The surface this nanobody covers is mostly helical: a run of hydrophobic side chains bordered by glutamates, lysines and serines, with a short loop at one end. It belongs to the small subunit of exodeoxyribonuclease 7 from Bacteroidota.

Target sequence, possibly one domain of the protein: MTKKNISFNDAIAEVEAILKKIESGVLDVDLLSESVKRASELIKICQKKLRDAEVEIEKIFTESQKEQ

Starting nanobody: EVQLVESGGGLVQPGGSLRLSCAASGVIFNILMMGWFRQAPGKGREFVATHKQILSVGRTNYADSVKGRFTISRDNAGNSVYLQMNSLRAEDTAVYYCLFLKVGPSDDESGYQYWGQGTQVTVSS

This is the structural model for those sequences.
Amino acid sequence: MTKKNISFNDAIAEVEAILKKIESGVLDVDLLSESVKRASELIKICQKKLRDAEVEIEKIFTESQKEQ
Amino acid sequence: EVQLVESGGGLVQPGGSLRLSCAASGVIFNILMMGWFRQAPGKGREFVATHKQILSVGRTNYADSVKGRFTISRDNAGNSVYLQMNSLRAEDTAVYYCLFLKVGPSDDESGYQYWGQGTQVTVSS
Repeated sequence: MTKKNISFNDAIAEVEAILKKIESGVLDVDLLSESVKRASELIKICQKKLRDAEVEIEKIFTESQKEQ
Repeated sequence: EVQLVESGGGLVQPGGSLRLSCAASGVIFNILMMGWFRQAPGKGREFVATHKQILSVGRTNYADSVKGRFTISRDNAGNSVYLQMNSLRAEDTAVYYCLFLKVGPSDDESGYQYWGQGTQVTVSS
């Protein structure tokens, strides 16, 4: 299995697909926990990507203020 | 451990209305989805309505059989979810369960999902 570095957009799409399965009316309680765990991991990846971007933007803004 | 408690079920005539409530006994952070599922006698548990929260974007979804009659909502604090059921029909008779799914780890697999014990809705003359 090749190593995969999932993108923000791909992670969101997978989360949406997981939740759509839950809503499709085929609810398998035994598989639900594993699916939700995967969705949770993907959301955490997305949250980290957003936090890293916010931190970088904040650095740029702060550095611009100090130059004044 | 956090538990979900449903209330608001009961006996109602066809065409009537009920409002179901589901409250968490504590705080659940980072909720991914809140929803209602139902189970009629002799059938599997089926989807009714969900409110999904994906990276601060909320979306609702409904089973085709309840669209236009049922409305899911939540309180501002996000610890409770509601189901307003209007124009009730005999086919809506079931035990209604609420479900919360959260983002983030717990000490076991059950920490990703929380189910209520159910509330009976009976639509009969």

All structures and changes in binding here come from prediction, not experiment. Residues are numbered sequentially along each chain rather than by an antibody scheme. Each mutant is made from and compared with the template, the best design so far.

Q: What do R59Y/Y112I, in CDR2 and CDR3, do to the starting design?

A: The predicted effect is neutral, so the template stays. Binder R59 gives up its salt bridge to target E16, while I112 keeps the tyrosine's packing against target V36 and K37 but misses S40. New packing by binder M33 and V103 may compensate.

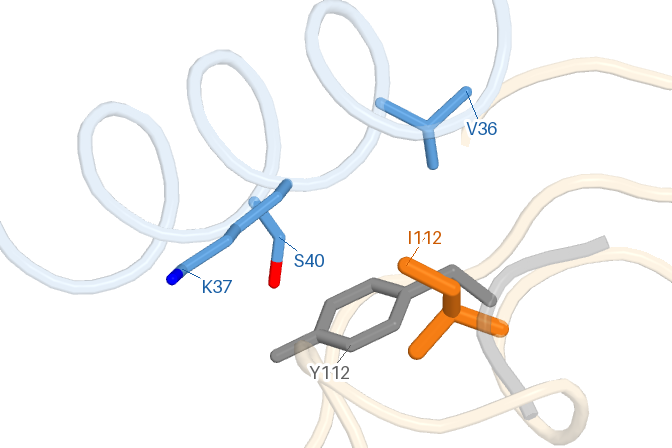
Y112I beside target V36, K37 and S40, with the old side chain gray, the new one orange and target residues blue. Throughout, dashed lines are the polar contacts of just the one model drawn; the description keeps to bonds found in a majority of the models.

Q: How does R59L/P105R, in the same two loops, compare?

A: It is about as likely to bind, by the model, and is not kept. The bridge to target E16 goes again, and arginine at 105, like proline, only grazes target K44. Both mutants suggest that the bridge is dispensable.

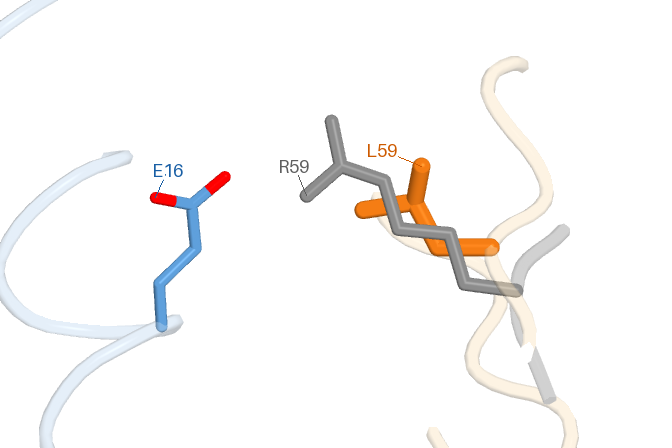
R59L next to target E16.

Q: What comes of putting tryptophan in both loops, with L55W/Y112W?

A: This is a poorer predicted binder, with no reliable pose. In the template, L55 sits among target F8, I12, I43 and C46, and Y112 lies against target V36, K37 and S40. Either tryptophan may be too bulky for its site.

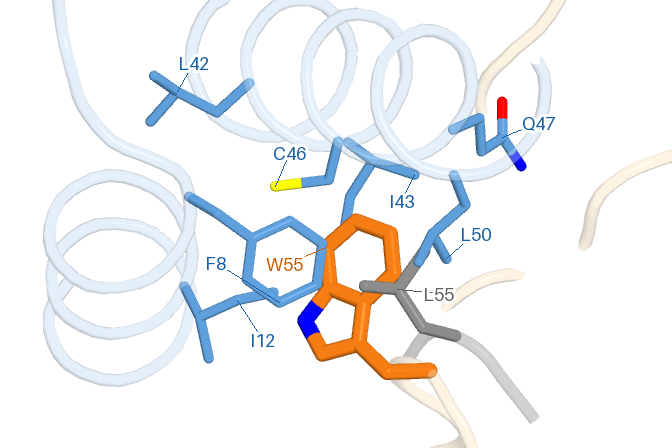
L55W laid onto the template's pose, near target F8, I12, I43 and C46.

Q: What about L32I/M33S/Q113L, spanning CDR1 and CDR3?

A: The predicted effect is strongly negative, and the mutant cannot be placed with confidence. Binder L32 had rested on target L19 and I43, with binder M33 at the fringe of the interface. Leucine at 113 cannot make glutamine's hydrogen bond to target S33. That loss or reshaped CDR1 packing could be responsible.

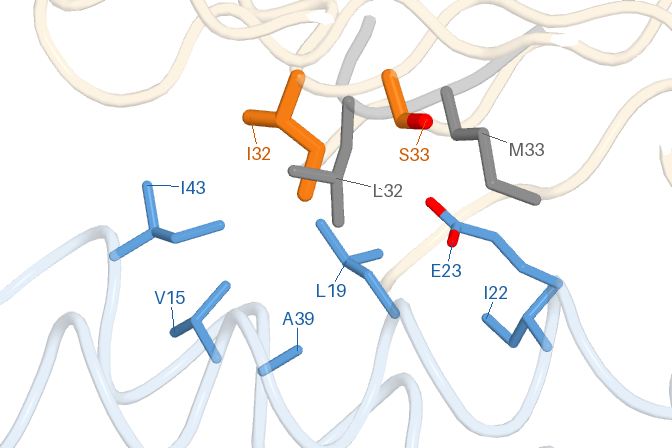
L32I/M33S facing target L19, I22, E23 and I43.

Q: How does L32H/Y112Q fare?

A: By the model it is far less likely to bind, and its pose is uncertain. Polar side chains replace ones that covered target L19 and I43 (from CDR1) and V36 (from CDR3). Burying polar groups without partners is generally costly, which may apply at either site.

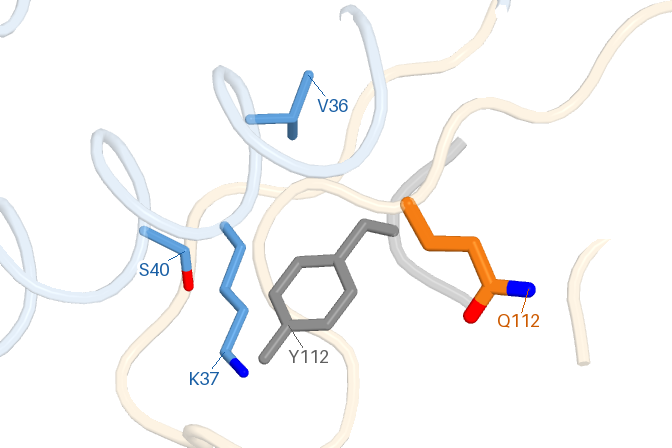
Y112Q laid onto the template's pose, beside target V36, K37 and S40.

Q: What follows from R59P/L101F/G104N, in CDR2 and CDR3?

A: A much poorer predicted binder, without a settled pose. Binder L101 had packed against target V36, and the backbone of G104 had hydrogen-bonded to target S40. Larger residues may crowd these spots, or proline may distort CDR2.

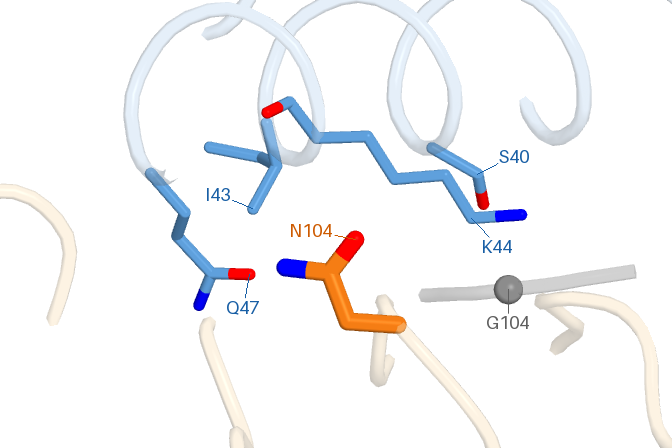
G104N near target S40, I43, K44 and Q47.

Q: Does I54W/L55V, at adjacent CDR2 positions, change the prediction?

A: Hardly, and the template stands. Binder position 54 moves from target V15 and L19 to I12, I43 and Q47, while V55 leaves the leucine's hydrophobic patch for target E16. The tryptophan seems to take over part of the leucine's job, and the framework gains backbone hydrogen bonds to target G25 and L27.

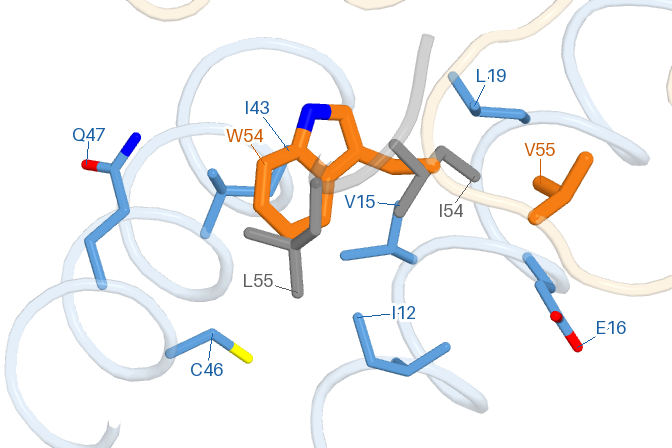
I54W/L55V among target I12, V15, E16, L19, I43 and Q47.

Q: What is the effect of L55Y/G104H?

A: The predicted effect is negative, and no trustworthy pose emerges. Tyrosine may bring an unsatisfied hydroxyl into the patch around target F8, or histidine may not fit where glycine approached target S40.

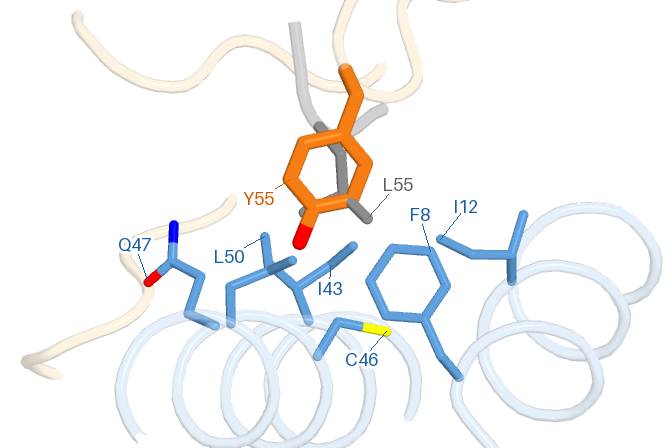
L55Y with target F8, I12, I43 and C46.

Q: And L55M/V103I?

A: This is an equally good predicted binder, more or less, and is set aside. Binder M55 keeps target F8 and C46, trading I12 and I43 for Q47. In CDR3, I103 holds target I43 and adds S40. Both positions appear to tolerate a similar hydrophobic residue.

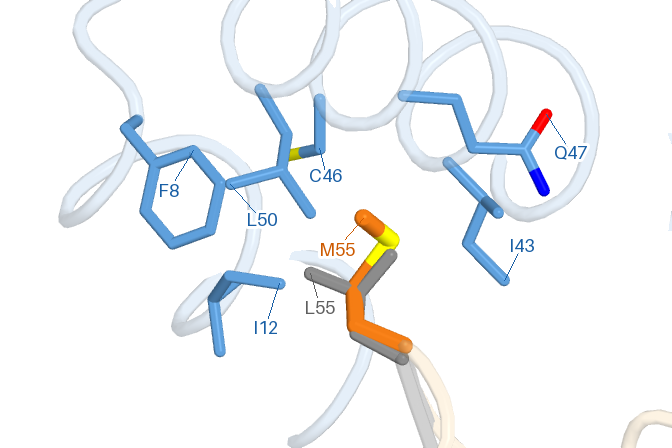
L55M with target F8, I12, I43, C46 and Q47.

Q: What happens with P105A/S106G, in the middle of CDR3?

A: The mutant is more likely to bind, by the model, and becomes the template. Binder S106 had no stable contact, whereas G106 makes a backbone hydrogen bond to target K44, which A105 still only brushes. A more flexible loop may permit this, though neither replacement is tested alone. Other contacts shift, including loss of the bond from binder G104 to target S40.

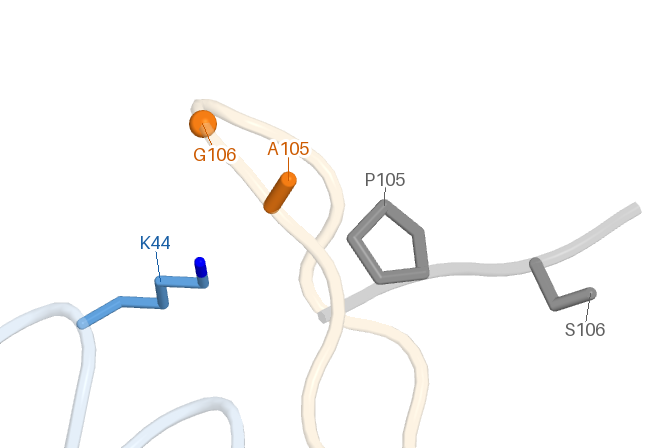
P105A/S106G near target K44, with the old binder laid onto the new pose.

Q: On this template, what does L55T/L101R do?

A: Its predicted effect is strongly negative, leaving the pose unresolved. Binder L55 had covered target F8, I12 and C46, and binder L101 had covered target L32 and V36. A small polar residue and a charged one probably suit these greasy surfaces badly.

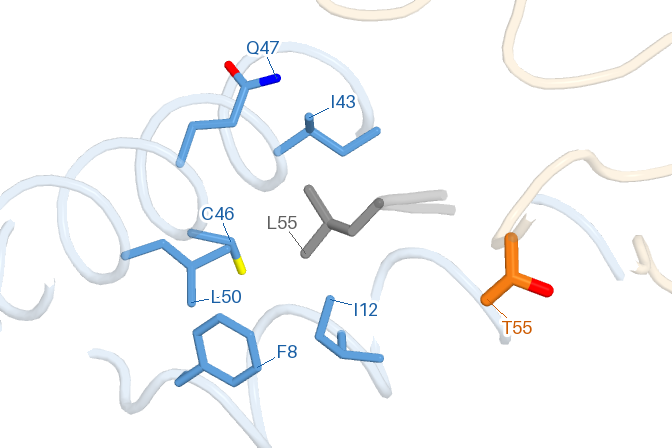
L55T laid onto the template's pose, near target F8, I12 and C46.

Q: How does Q53N/G106N/Q113Y, across CDR2 and CDR3, compare?

A: It is a better predicted binder, and all three replacements carry forward. Binder Y113 gives up glutamine's hydrogen bond to target S33 but lies across target L32, S33 and V36. Binder N106 retains the backbone bond to target K44, so that bond does not require glycine, and position 53 still makes no lasting contact. The ring's broader packing is a plausible, unisolated cause.

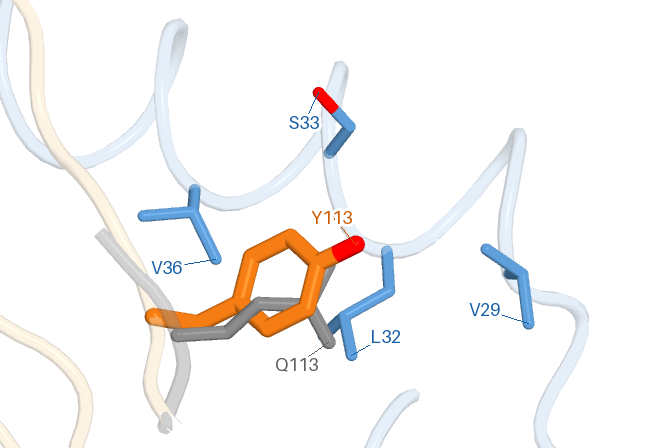
Q113Y against target V29, L32, S33 and V36.

Q: What results from I54Y/E109Q, in CDR2 and CDR3?

A: The model makes it far less likely to bind. Binder Y54 keeps target V15 and L19, adding I43 and a hydrogen bond to E16. However, binder L55 loses target F8 and C46, and Q109 lacks the backbone bond that E109 made to target K44. These losses may outweigh the gains.

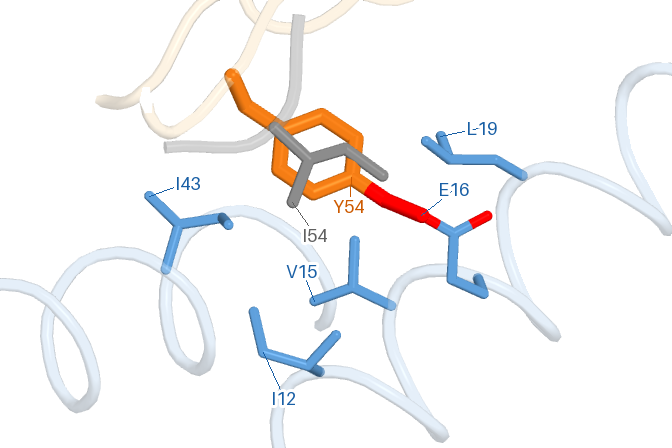
I54Y among target V15, E16, L19 and I43.

Q: What about K52R/S110D, again in CDR2 and CDR3?

A: The predicted effect is positive, and both replacements join the template. Binder R52 preserves lysine's packing on target L19 and salt bridge to E23. Where S110 only skimmed the surface, D110 forms a salt bridge with target K37. This new charge pair may explain the gain, although arginine could contribute.

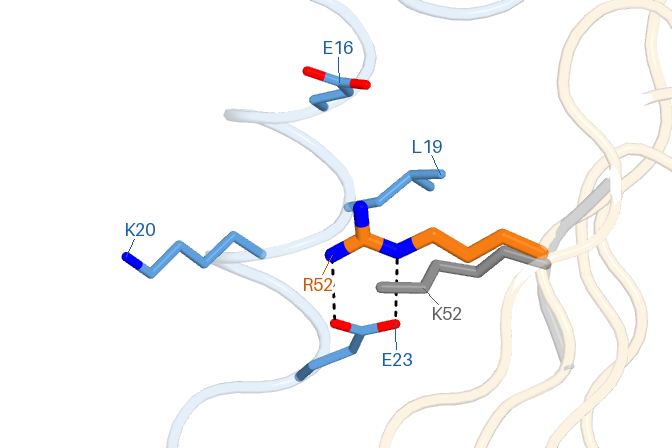
K52R near target E16, L19, K20 and E23.

Q: How does I54L/G104Q/N106Q fare?

A: It is a poorer predicted binder. Binder L54 shifts off target L19 toward I12 and I43, which binder L55 partly vacates by losing I43. Binder Q104 makes backbone bonds to target S40 and K44, but positions 106 and 109 lose theirs to K44. Either rearrangement could account for the decline.

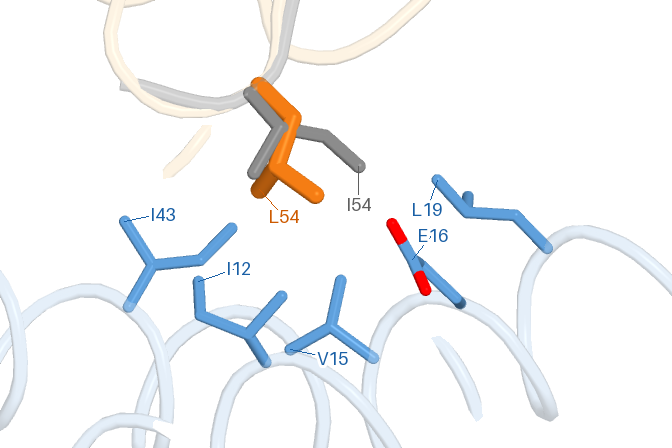
I54L among target I12, V15, L19 and I43.

Q: What does L55F/L101I do?

A: By the model, the likelihood of binding is about unchanged, and the template stays. Binder F55 keeps leucine's partners and reaches target Q47 and L50, while I101 still meets target V36. Binder I54 loses target V15 and L19, perhaps cancelling any gain. An aromatic ring can evidently fit at 55.

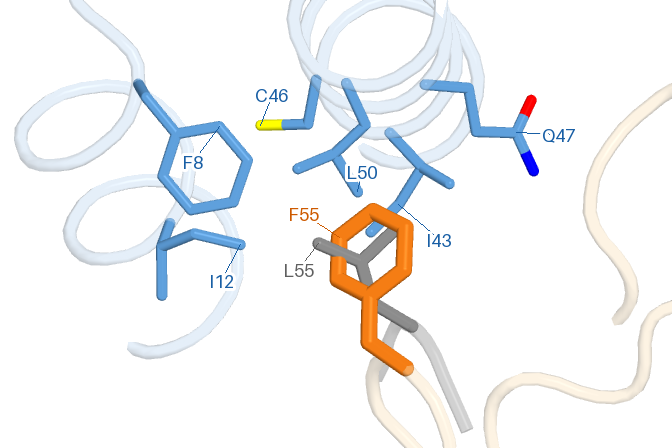
L55F with target F8, I12, I43, C46, Q47 and L50.

Q: What is the effect of K102T/Y113H, both in CDR3?

A: The predicted effect is neutral, and neither is kept. Binder position 102 remains peripheral. Histidine at 113 packs against target L32 and S33 as tyrosine does and hydrogen-bonds to S33, so either ring seems to serve.

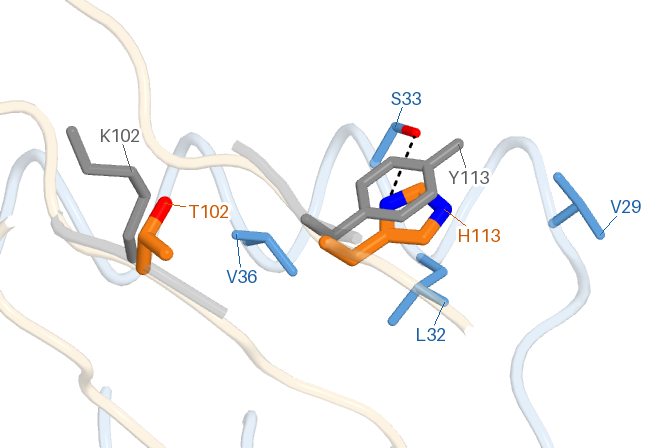
K102T/Y113H near target L32, S33 and V36.

Q: And L101T/N106I/Y112F, also in CDR3?

A: This is a much poorer predicted binder. Binder I106 loses the backbone bond to target K44, T101 still meets target V36, and F112 is as marginal as the tyrosine has become. The contacts explain so large a drop only in part; threonine's polarity beside a valine may add to it.

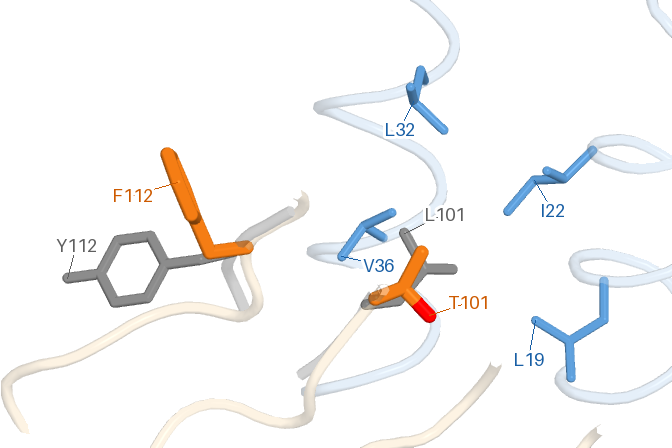
L101T/Y112F near target L19, I22, L32 and V36.

The best design overall carries K52R/Q53N/P105A/S106N/S110D/Q113Y. It is a far better predicted binder than the start, with a moderately confident modelled interface.

Final sequence: EVQLVESGGGLVQPGGSLRLSCAASGVIFNILMMGWFRQAPGKGREFVATHRNILSVGRTNYADSVKGRFTISRDNAGNSVYLQMNSLRAEDTAVYYCLFLKVGANDDEDGYYYWGQGTQVTVSS

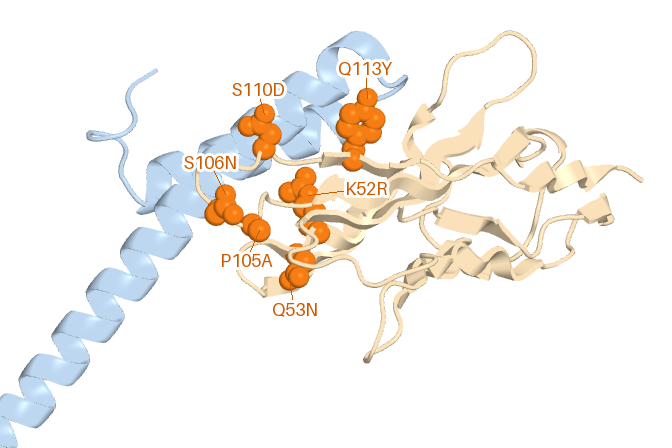
The final complex, with the target pale blue, the binder pale orange and side chains that differ from the start as orange spheres.

The predictions favor hydrophobic cover for this target's helices: binder L32 on target L19 and I43, binder I54 on target V15 and L19, and leucine or isoleucine at 101 on target V36. At 55, leucine, methionine or phenylalanine can cover the patch around target F8 and C46. Framework F37 and W115 cover target L27, while binder R45 and F47 make backbone bonds to the target's loop.

Around that core, they favor a positive side chain at binder 52 for target E23, aspartate at 110 for target K37, a ring at 113 over target L32 and S33, and a CDR3 backbone able to hydrogen-bond to target K44. The salt bridge from binder R59 appears optional.

What to avoid is less certain, because replacements always came in groups. Predicted binding falls in every mutant that replaces binder L32 or G104, puts a polar, charged or aromatic residue at 101, or puts tryptophan, tyrosine or threonine at 55.